# An antibody against a Clostridium DUF1292 protein

Let's begin with a tyrosine. It sits in a loop near the end of our target, a DUF1292 domain-containing protein from Clostridium, and both chains of our starting antibody Fv reach it. Every structure and outcome here is computed, with no assay behind it.

Here is the target: MGDYKIIQIIPNTKEIYSEYISEENGDFTLPIVCFALVEYDDGSRKVIPMDIDVDGTVGPKGSDFIGITNYKIGKL

And here is the starting antibody: VH: EVQLQESGAELMKPGASVKISCKATGYTYENNIIEWIKQRPGHSLEWIGEIDIDKGDAYYNEKVKGKVTFTADASSNTAYMQLSSLTSEDSAVYYCARFLSGNAYWGQGTTLTVSS VL: DIELTQSPATLSVTPGDSVSLSCRASQSSEWPVHWYQQKSHESPRLLIKYYTMLDSGIPSRFSGSGSGTDFTLSINSVETEDFGVYFCQQPSLNGWTFGGGTKLDIK

In silico complex, binder last:
């Protein structure tokens, strides 16, 4: 959740997931649907993964993101 | 709990083939991938490849092309690694391993000795 | 594709010393870095997962840090049971990569 703008979208074609761990929500994964080239307010740029939540919401990696993985852990 | 148990030590002659097993217990349905790792004495850990026990899909380190074949038996939840055309360079401890949901599980290791 | 370079290869210390072990990735990624300890004739043991998190049962004298391409395992006040080899590891689409290891020896 930082202020940024999307410059470019790169589709993901691989079975990879964003992994999240917190005391509140436990350990789970979300499918990565694409990568976004983003530009922050200071002009810096980064490629970030974009995942899709169970309700269909697509967004950047959120808080509690700990890395990309190739295994799936269900979220209900 | 997940446990990985490997087959026993092997003493082999050059040119032979050997098959090492890794039986997984305590597994859940969503993730059934086994990693294979080689360690020669005094050397680092070297990833050989992985197999999905349920799907049978195998992926290999480019460096082991033609040396290693993975198979699996889903009904016994067992992964197998076959090494062919053995040479002294294949003498090592071979581990099966799994990393799942922040937990690492390692077999006890299978020592392979290839002696002329 | 990604290489992990650990340094130093061997580190000789006296119990009670504090040490840092380096792991450098050839390129940055969003795949996590983990640390393992291996004692003679044993399977590797997970110490630090996801860069900084202690695995269950690991003493608090161990810590992990770093981001991007530079990662560090630190041991405050080394104890005699800490001697062995330490490996960093990073998964990727192309499988697992291990560093070359750092051997921690008694001086």
């Amino acid at each position: 959740m930082g202020d940024y703008k999307i410059i470019q979208i790169i589709p993901n074609t691989k079975e990879i997931y964003s992994e999240y761990i917190s005391e509140e929500n436990g350990d789970f994964t979300l499918p990565i649907v694409c990568f976004a080239l983003v530009e922050y307010d200071d002009g810096s740029r980064k490629v970030i993964p974009m995942d899709i939540d169970v309700d269909g919401t697509v967004g950047p990696k959120g808080s509690d993101f700990i890395g990309i993985t190739n295994y799936k852990i269900g979220k209900l | 709990e997940v446990q990985l148990q490997e087959s026993g030590a092997e003493l082999m002659k050059p040119g032979a083939s050997v098959k090492i097993s890794c039986k997984a217990t305590g597994y859940t349905y969503e993730n059934n991938i086994i990693e294979w790792i080689k360690q020669r004495p005094g050397h680092s850990l070297e990833w050989i490849g992985e197999i999905d026990i349920d799907k049978g899909d195998a992926y290999y380190n480019e460096k082991v092309k033609g040396k290693v074949t993975f198979t699996a038996d889903a009904s016994s939840n067992t992964a197998y690694m076959q090494l062919s055309s053995l040479t002294s360079e294949d003498s090592a401890v071979y581990y099966c391993a799994r990393f799942l949901s922040g937990n690492a599980y390692w077999g006890q290791g299978t020592t392979l000795t290839v002696s002329s | 594709d990604i290489e992990l370079t650990q340094s130093p290869a061997t580190l000789s210390v006296t119990p009670g010393d504090s040490v840092s072990l380096s792991c450098r990735a050839s390129q940055s990624s969003e795949w996590p870095v983990h640390w393992y300890q291996q004692k003679s004739h044993e399977s590797p043991r997970l110490l630090i997962k996801y860069y900084t998190m202690l695995d269950s049962g690991i003493p608090s004298r161990f810590s992990g840090s770093g981001s991007g391409t530079d990662f560090t395992l630190s041991i405050n006040s080394v104890e005699t049971e800490d001697f062995g080899v330490y490996f960093c590891q990073q998964p990727s689409l192309n499988g697992w990569t291990f560093g070359g290891g750092t051997k921690l020896d008694i001086k």

That tyrosine is Y71. Numbering runs sequentially along each chain. I call antibody residues heavy or light, and unlabelled residues are the target's. Each mutant is made from, and compared with, the best so far, our working design.

## The light CDR1 loop

We start with light E30W. The glutamate forms salt bridges with K46 and K61, rests against P49, F65 and I68, and shares a backbone hydrogen bond with I68. Under this mutation, interaction with the target is predicted to be favoured, so it enters the working design.

The tryptophan gives up the salt bridges but keeps those neighbours, reaches I48 and hydrogen-bonds to the V47 backbone. Light M53 also meets I21. A broad ring apparently suits this patch, where even the lysines offer long hydrocarbon stems.

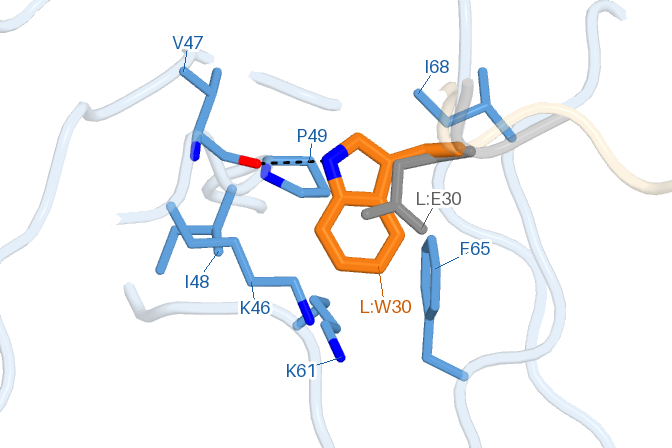
Light E30W, with the old side chain gray, the new one orange, and target residues including K46, V47, K61 and F65 blue. Each close-up shows one of several predicted models, with close polar atoms joined by dashes; some don't hold up in repeat predictions, and the text doesn't count them.

## The heavy loops and their neighbours

Now take heavy G102R with light N94D. The glycine, in CDR3, grazes Y71, and the asparagine has no steady partner. As for this pair, the antibody ends up binding worse in the model.

The arginine meets I21 and forms a salt bridge with D27, while the aspartate stays unengaged. But heavy L100 loses Y71 and light Y50 loses I21, so the arginine may crowd its neighbours.

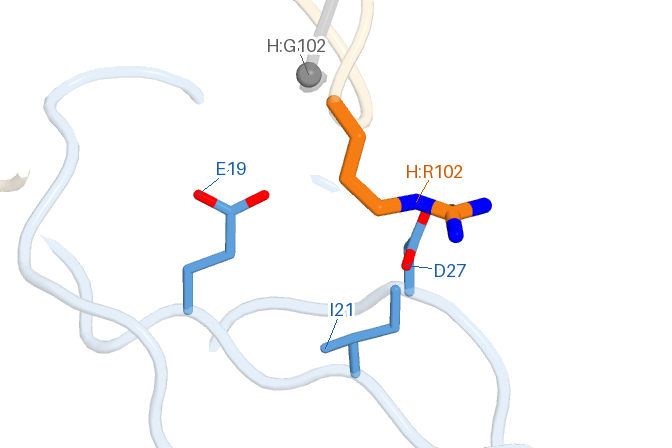
Heavy G102R beside E19, I21 and D27.

Heavy G102V changes only that glycine at the edge of Y71, and it seems to diminish predicted affinity. Valine touches I21 and makes a backbone hydrogen bond to D27, and heavy E30 reaches I73. Yet heavy L100 again leaves Y71, perhaps because the loop must adjust to a branched side chain.

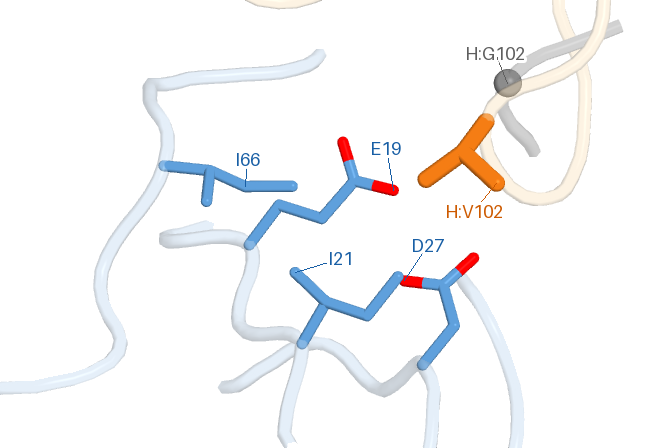
Heavy G102V near E19, I21, D27 and I66.

In heavy E30D/I33M/F99V, the old glutamate lies against K72, while the isoleucine brushes N70 and the phenylalanine Y71. Under these mutations, the modelled interaction is disfavoured.

Methionine gains Y71 and light W31 gains N70, but aspartate only skims the target, valine has no steady contact, and heavy L100 loses Y71. Shortening two side chains may cost more than the methionine returns.

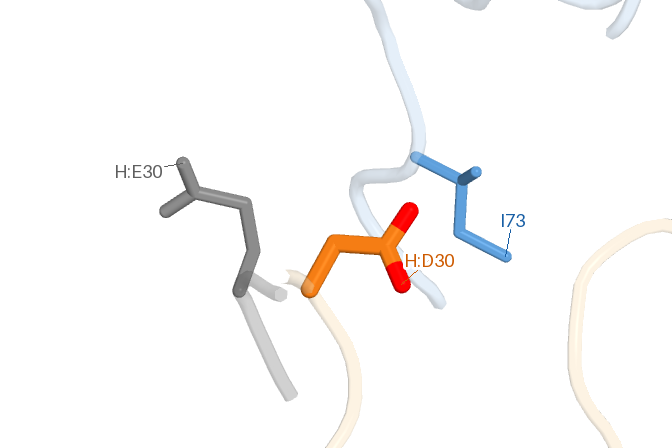
Heavy E30D near I73, with the old binder laid onto the new pose.

Consider heavy E30I/S101T with light Y51M. The original residues touch K72, I73 and, faintly, I66. Here the antibody ends up with far worse predicted binding. Isoleucine settles on I73, threonine grazes D27, and methionine stays at the fringe of I66. These modest changes don't explain so large a drop.

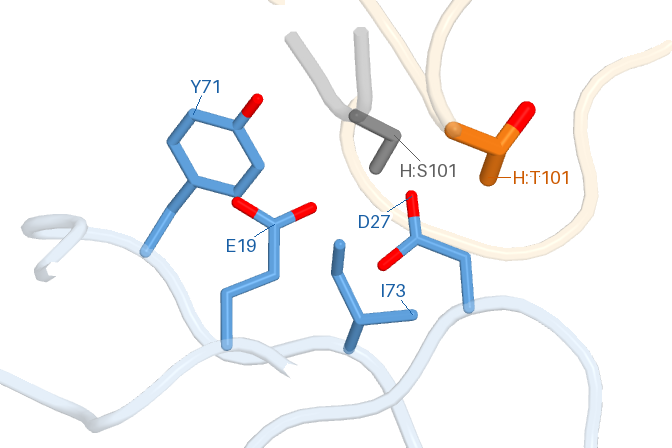
Heavy S101T with E19, D27, Y71 and I73.

## The light CDR2 loop

Light Y50S/Y51N replaces two tyrosines. The first lies across E19, I21 and I66 and hydrogen-bonds to E19 and Y71; the second just reaches I66. The pair seems to diminish predicted affinity greatly. The antibody can no longer be placed reliably, so I can only suspect that small polar residues leave this surface uncovered.

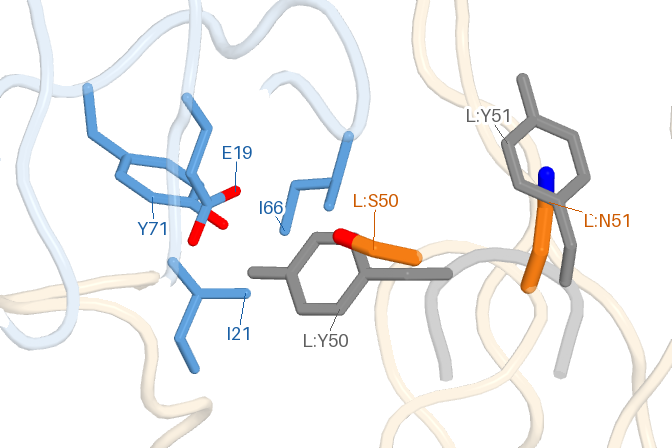
Light Y50S/Y51N with E19, I21, I66 and Y71.

Light Y50R replaces only the tyrosine that links E19 and Y71. Under this mutation, interaction is expected to be strongly disfavoured, and the pose is again uncertain. You might like a positive charge beside E19, but it apparently cannot stand in for the ring.

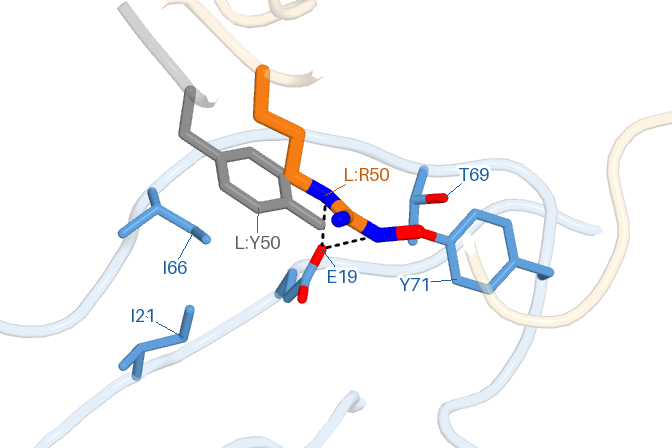
Light Y50R among E19, I21, I66, T69 and Y71.

## The target's stretch from I68 to G74

Heavy S101P changes a serine that leans on I73 in the working design. As for this mutant, the model has it binding worse. The pose shifts, proline meets G74, light W31 gains N70, and heavy L100 loses Y71. Proline's rigid backbone may bend the loop unhelpfully.

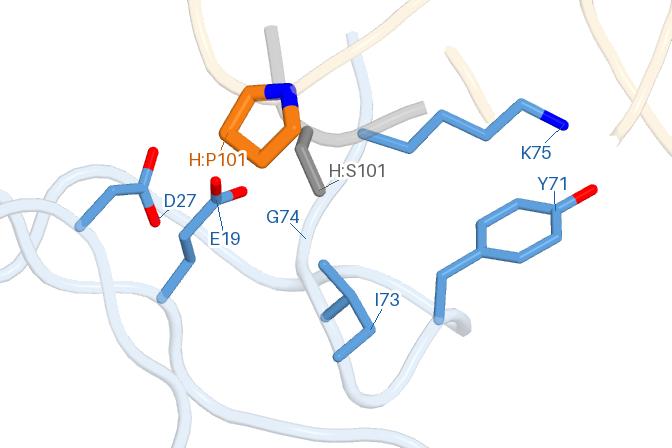
Heavy S101P near D27, Y71, I73 and G74.

Next comes heavy N31Q with light W30D/P91N. The asparagine touches Y71, the tryptophan covers the patch around F65, and the proline has no steady partner. Together these seem to leave predicted affinity about intact, and the working design stays as it is.

Aspartate covers less of the patch but restores the K61 salt bridge. Glutamine hydrogen-bonds to the K72 backbone, light N91 to N70, and light W96 to Y71, while heavy L100 loses Y71. Gains and losses plausibly cancel.

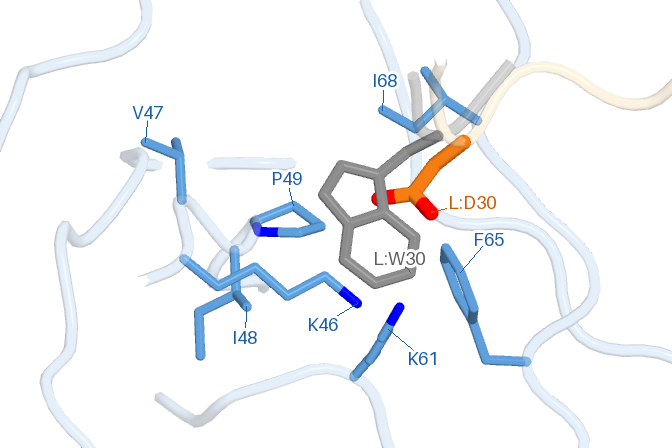
Light W30D with K46, P49, K61, F65 and I68.

Heavy F99L with light W30Y replaces the phenylalanine brushing Y71 and that same tryptophan. Under this pair, the computed interaction is disfavoured.

Tyrosine keeps the hydrogen bonds to V47 and I68 but misses K46 and I48. Leucine gains Y71 as heavy L100 loses it. The smaller ring may be the problem, though we cannot separate the two mutations.

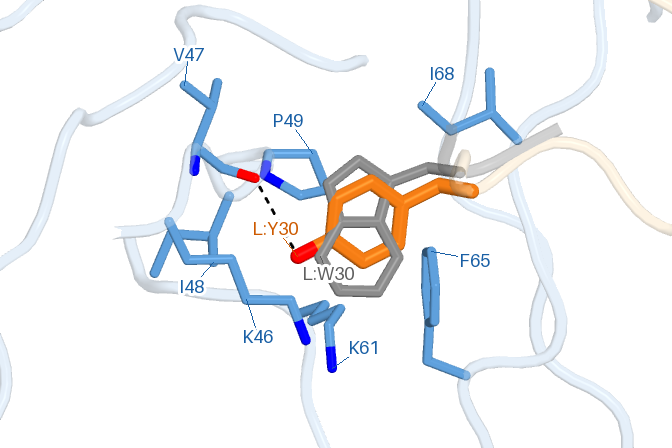
Light W30Y with K46, V47, I48, F65 and I68.

Heavy N31R/L100R exchanges two residues that both rest on Y71. With these arginines, the antibody is predicted to end up binding far worse. There is no trustworthy pose to inspect, but two long cations near K72 could bring both crowding and repulsion.

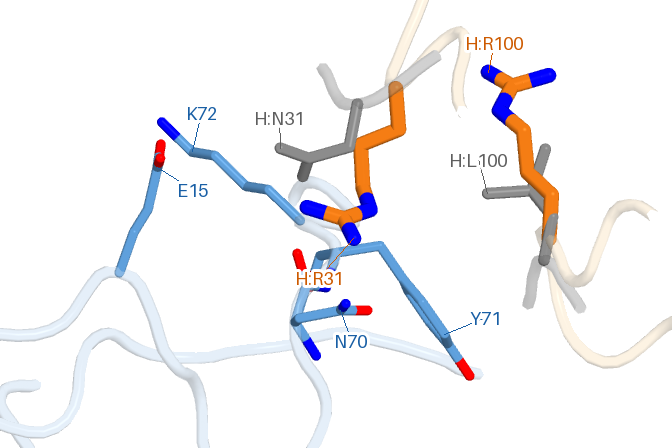
Heavy N31R/L100R laid onto the earlier design's pose, near N70, Y71 and K72.

Heavy E30T/N31F/L100N changes the same two Y71 partners, plus the glutamate against K72. This seems to diminish modelled affinity sharply, again without a dependable pose. Both mutants put a polar residue in place of heavy L100 and a bulky one in place of heavy N31, and either change could be responsible.

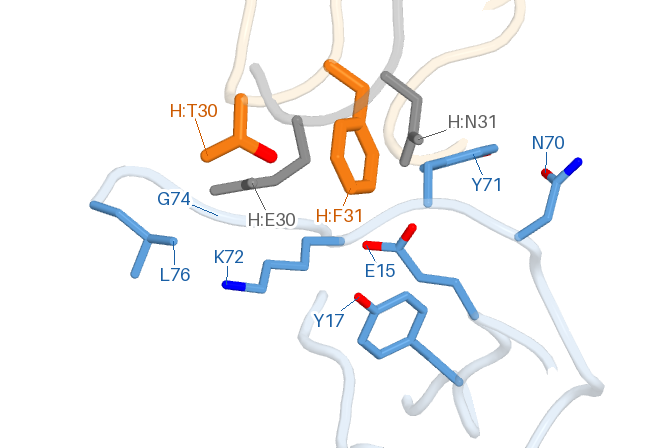
Heavy E30T/N31F near N70, Y71, K72 and G74.

## Around E19, I21 and N70

Light Y50F removes just the hydroxyl that hydrogen-bonds to E19 and Y71. Under this mutation, interaction is predicted to be disfavoured. The ring still covers E19, I21 and I66, but both hydrogen bonds are gone. This clean comparison suggests that the hydroxyl matters in its own right.

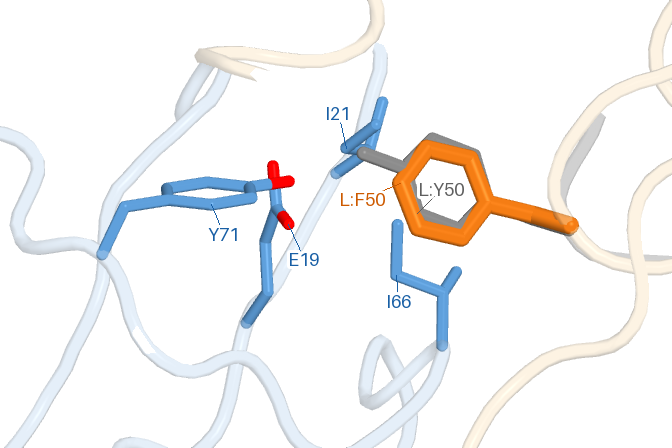
Light Y50F beside E19, I21, I66 and Y71.

Now take heavy G102L with light P91E/L93V. The glycine grazes Y71, the proline is unengaged, and the light-chain leucine touches K14. As for this mutant, the antibody ends up binding better in the model, and we carry all three mutations forward.

Heavy L102 meets I21 and D27, light Y50 gives up I21, and valine keeps K14. Light E91 lies against N70 and Y71, hydrogen-bonding to the side chain and backbone of N70. Light S92 and light W96 add hydrogen bonds to N70 and Y71 respectively. I suspect this polar network helps, but no mutation is tested alone.

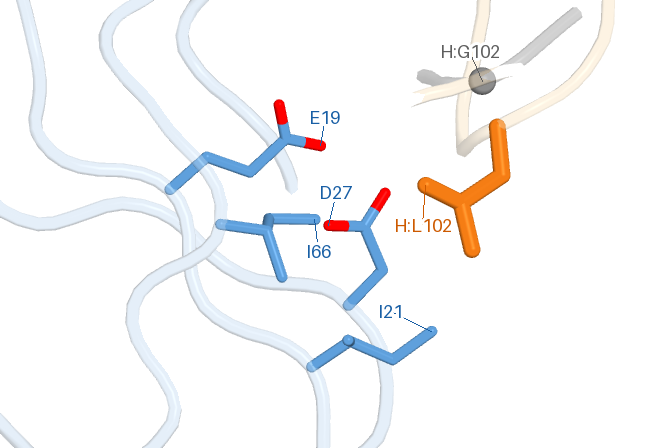
Heavy G102L near E19, I21, D27 and I66.

## Both chains, around Y71, F65 and I66

In heavy N31Q/F99W, the old asparagine touches Y71 and by now hydrogen-bonds to the K72 backbone, while the phenylalanine only skims Y71. The pair seems to enhance predicted affinity, and both join the working design.

Glutamine keeps those contacts and also lies along K72, and tryptophan settles against Y71, although light E91 loses its bond to the N70 backbone. The larger side chains probably enclose this loop more fully.

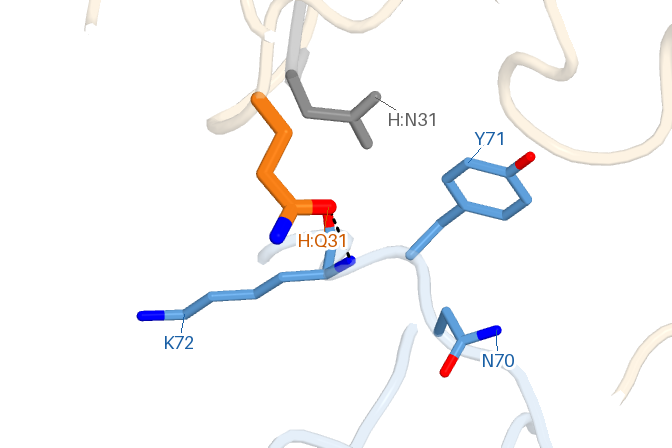
Heavy N31Q beside N70, Y71 and K72.

Light W30I replaces the ring spanning K46, I48, P49, K61, F65 and I68. Under this mutation, the modelled interaction is strongly disfavoured.

Isoleucine touches only I68, and the hydrogen bonds to V47 and I68 disappear. Light P32 cedes G67 to light Y50, and light M53 reaches I66. Hydrophobicity alone appears insufficient here, since even aspartate keeps the backbone bond to I68.

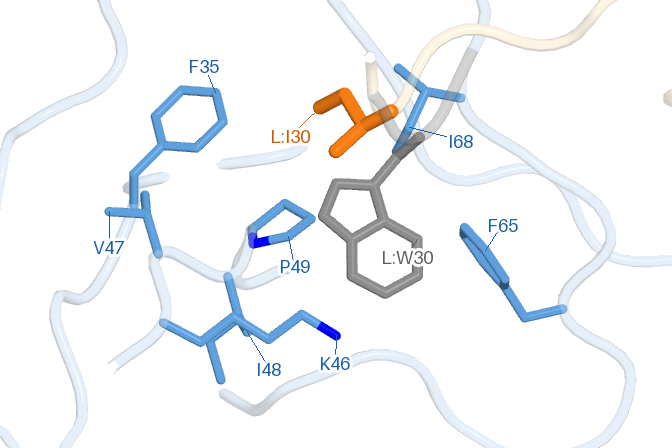
Light W30I with K46, V47, I48, P49, F65 and I68.

Heavy L102F with light Y50L changes the leucine on I21 and D27, and the tyrosine that covers I66 and hydrogen-bonds to E19. This seems to diminish computed affinity greatly, and no reliable pose emerges. Losing the tyrosine would fit the earlier results, though the bulkier phenylalanine may contribute.

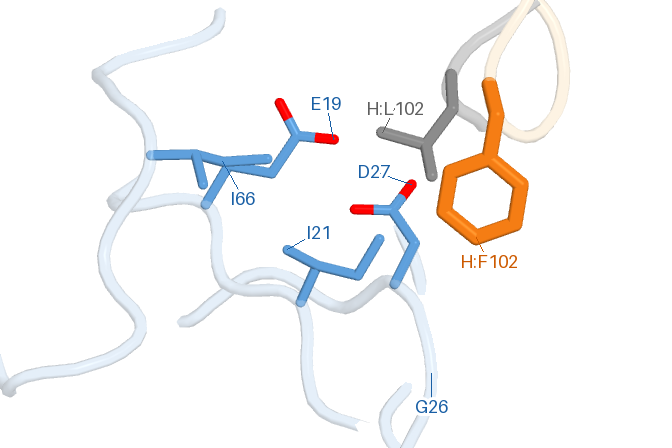
Heavy L102F laid onto the earlier design's pose, near E19, I21, D27 and I66.

## The whole interface

The best design carries heavy N31Q/F99W/G102L and light E30W/P91E/L93V, and it is predicted to bind far better than the start.

Here is its sequence: VH: EVQLQESGAELMKPGASVKISCKATGYTYEQNIIEWIKQRPGHSLEWIGEIDIDKGDAYYNEKVKGKVTFTADASSNTAYMQLSSLTSEDSAVYYCARWLSLNAYWGQGTTLTVSS VL: DIELTQSPATLSVTPGDSVSLSCRASQSSWWPVHWYQQKSHESPRLLIKYYTMLDSGIPSRFSGSGSGTDFTLSINSVETEDFGVYFCQQESVNGWTFGGGTKLDIK

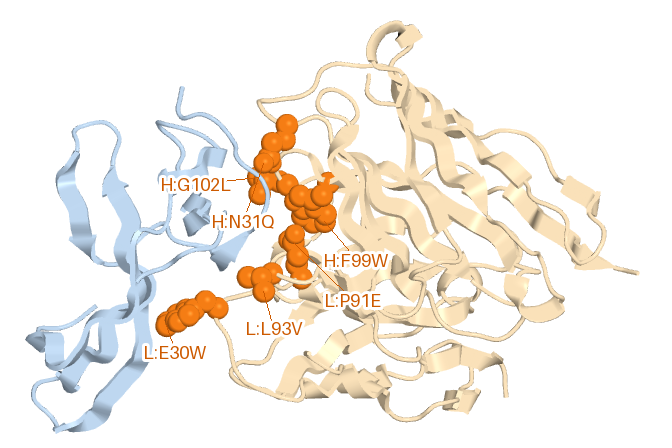
The final complex, with the target pale blue, the antibody pale orange, and side chains that differ from the start as orange spheres.

So what does this target want? The predictions most clearly favour two aromatic anchors. One is tryptophan at light 30, covering the patch around P49 and F65 and hydrogen-bonding to the target's backbone. The other is tyrosine at light 50, with its ring on I66 and its hydroxyl at E19.

They also favour surrounding N70, Y71 and K72, with glutamate at light 91, glutamine at heavy 31 and tryptophan at heavy 99, alongside the existing light W31 and light W96. Leucine at heavy 102 is accommodated by I21 and D27. These mutations arrive in groups, so their individual worth is uncertain.

The predictions argue against shrinking either anchor, or putting proline at heavy 101 or valine at heavy 102. More tentatively, they discourage polar replacements for heavy L100 and arginines in the heavy loops, even where a salt bridge is on offer.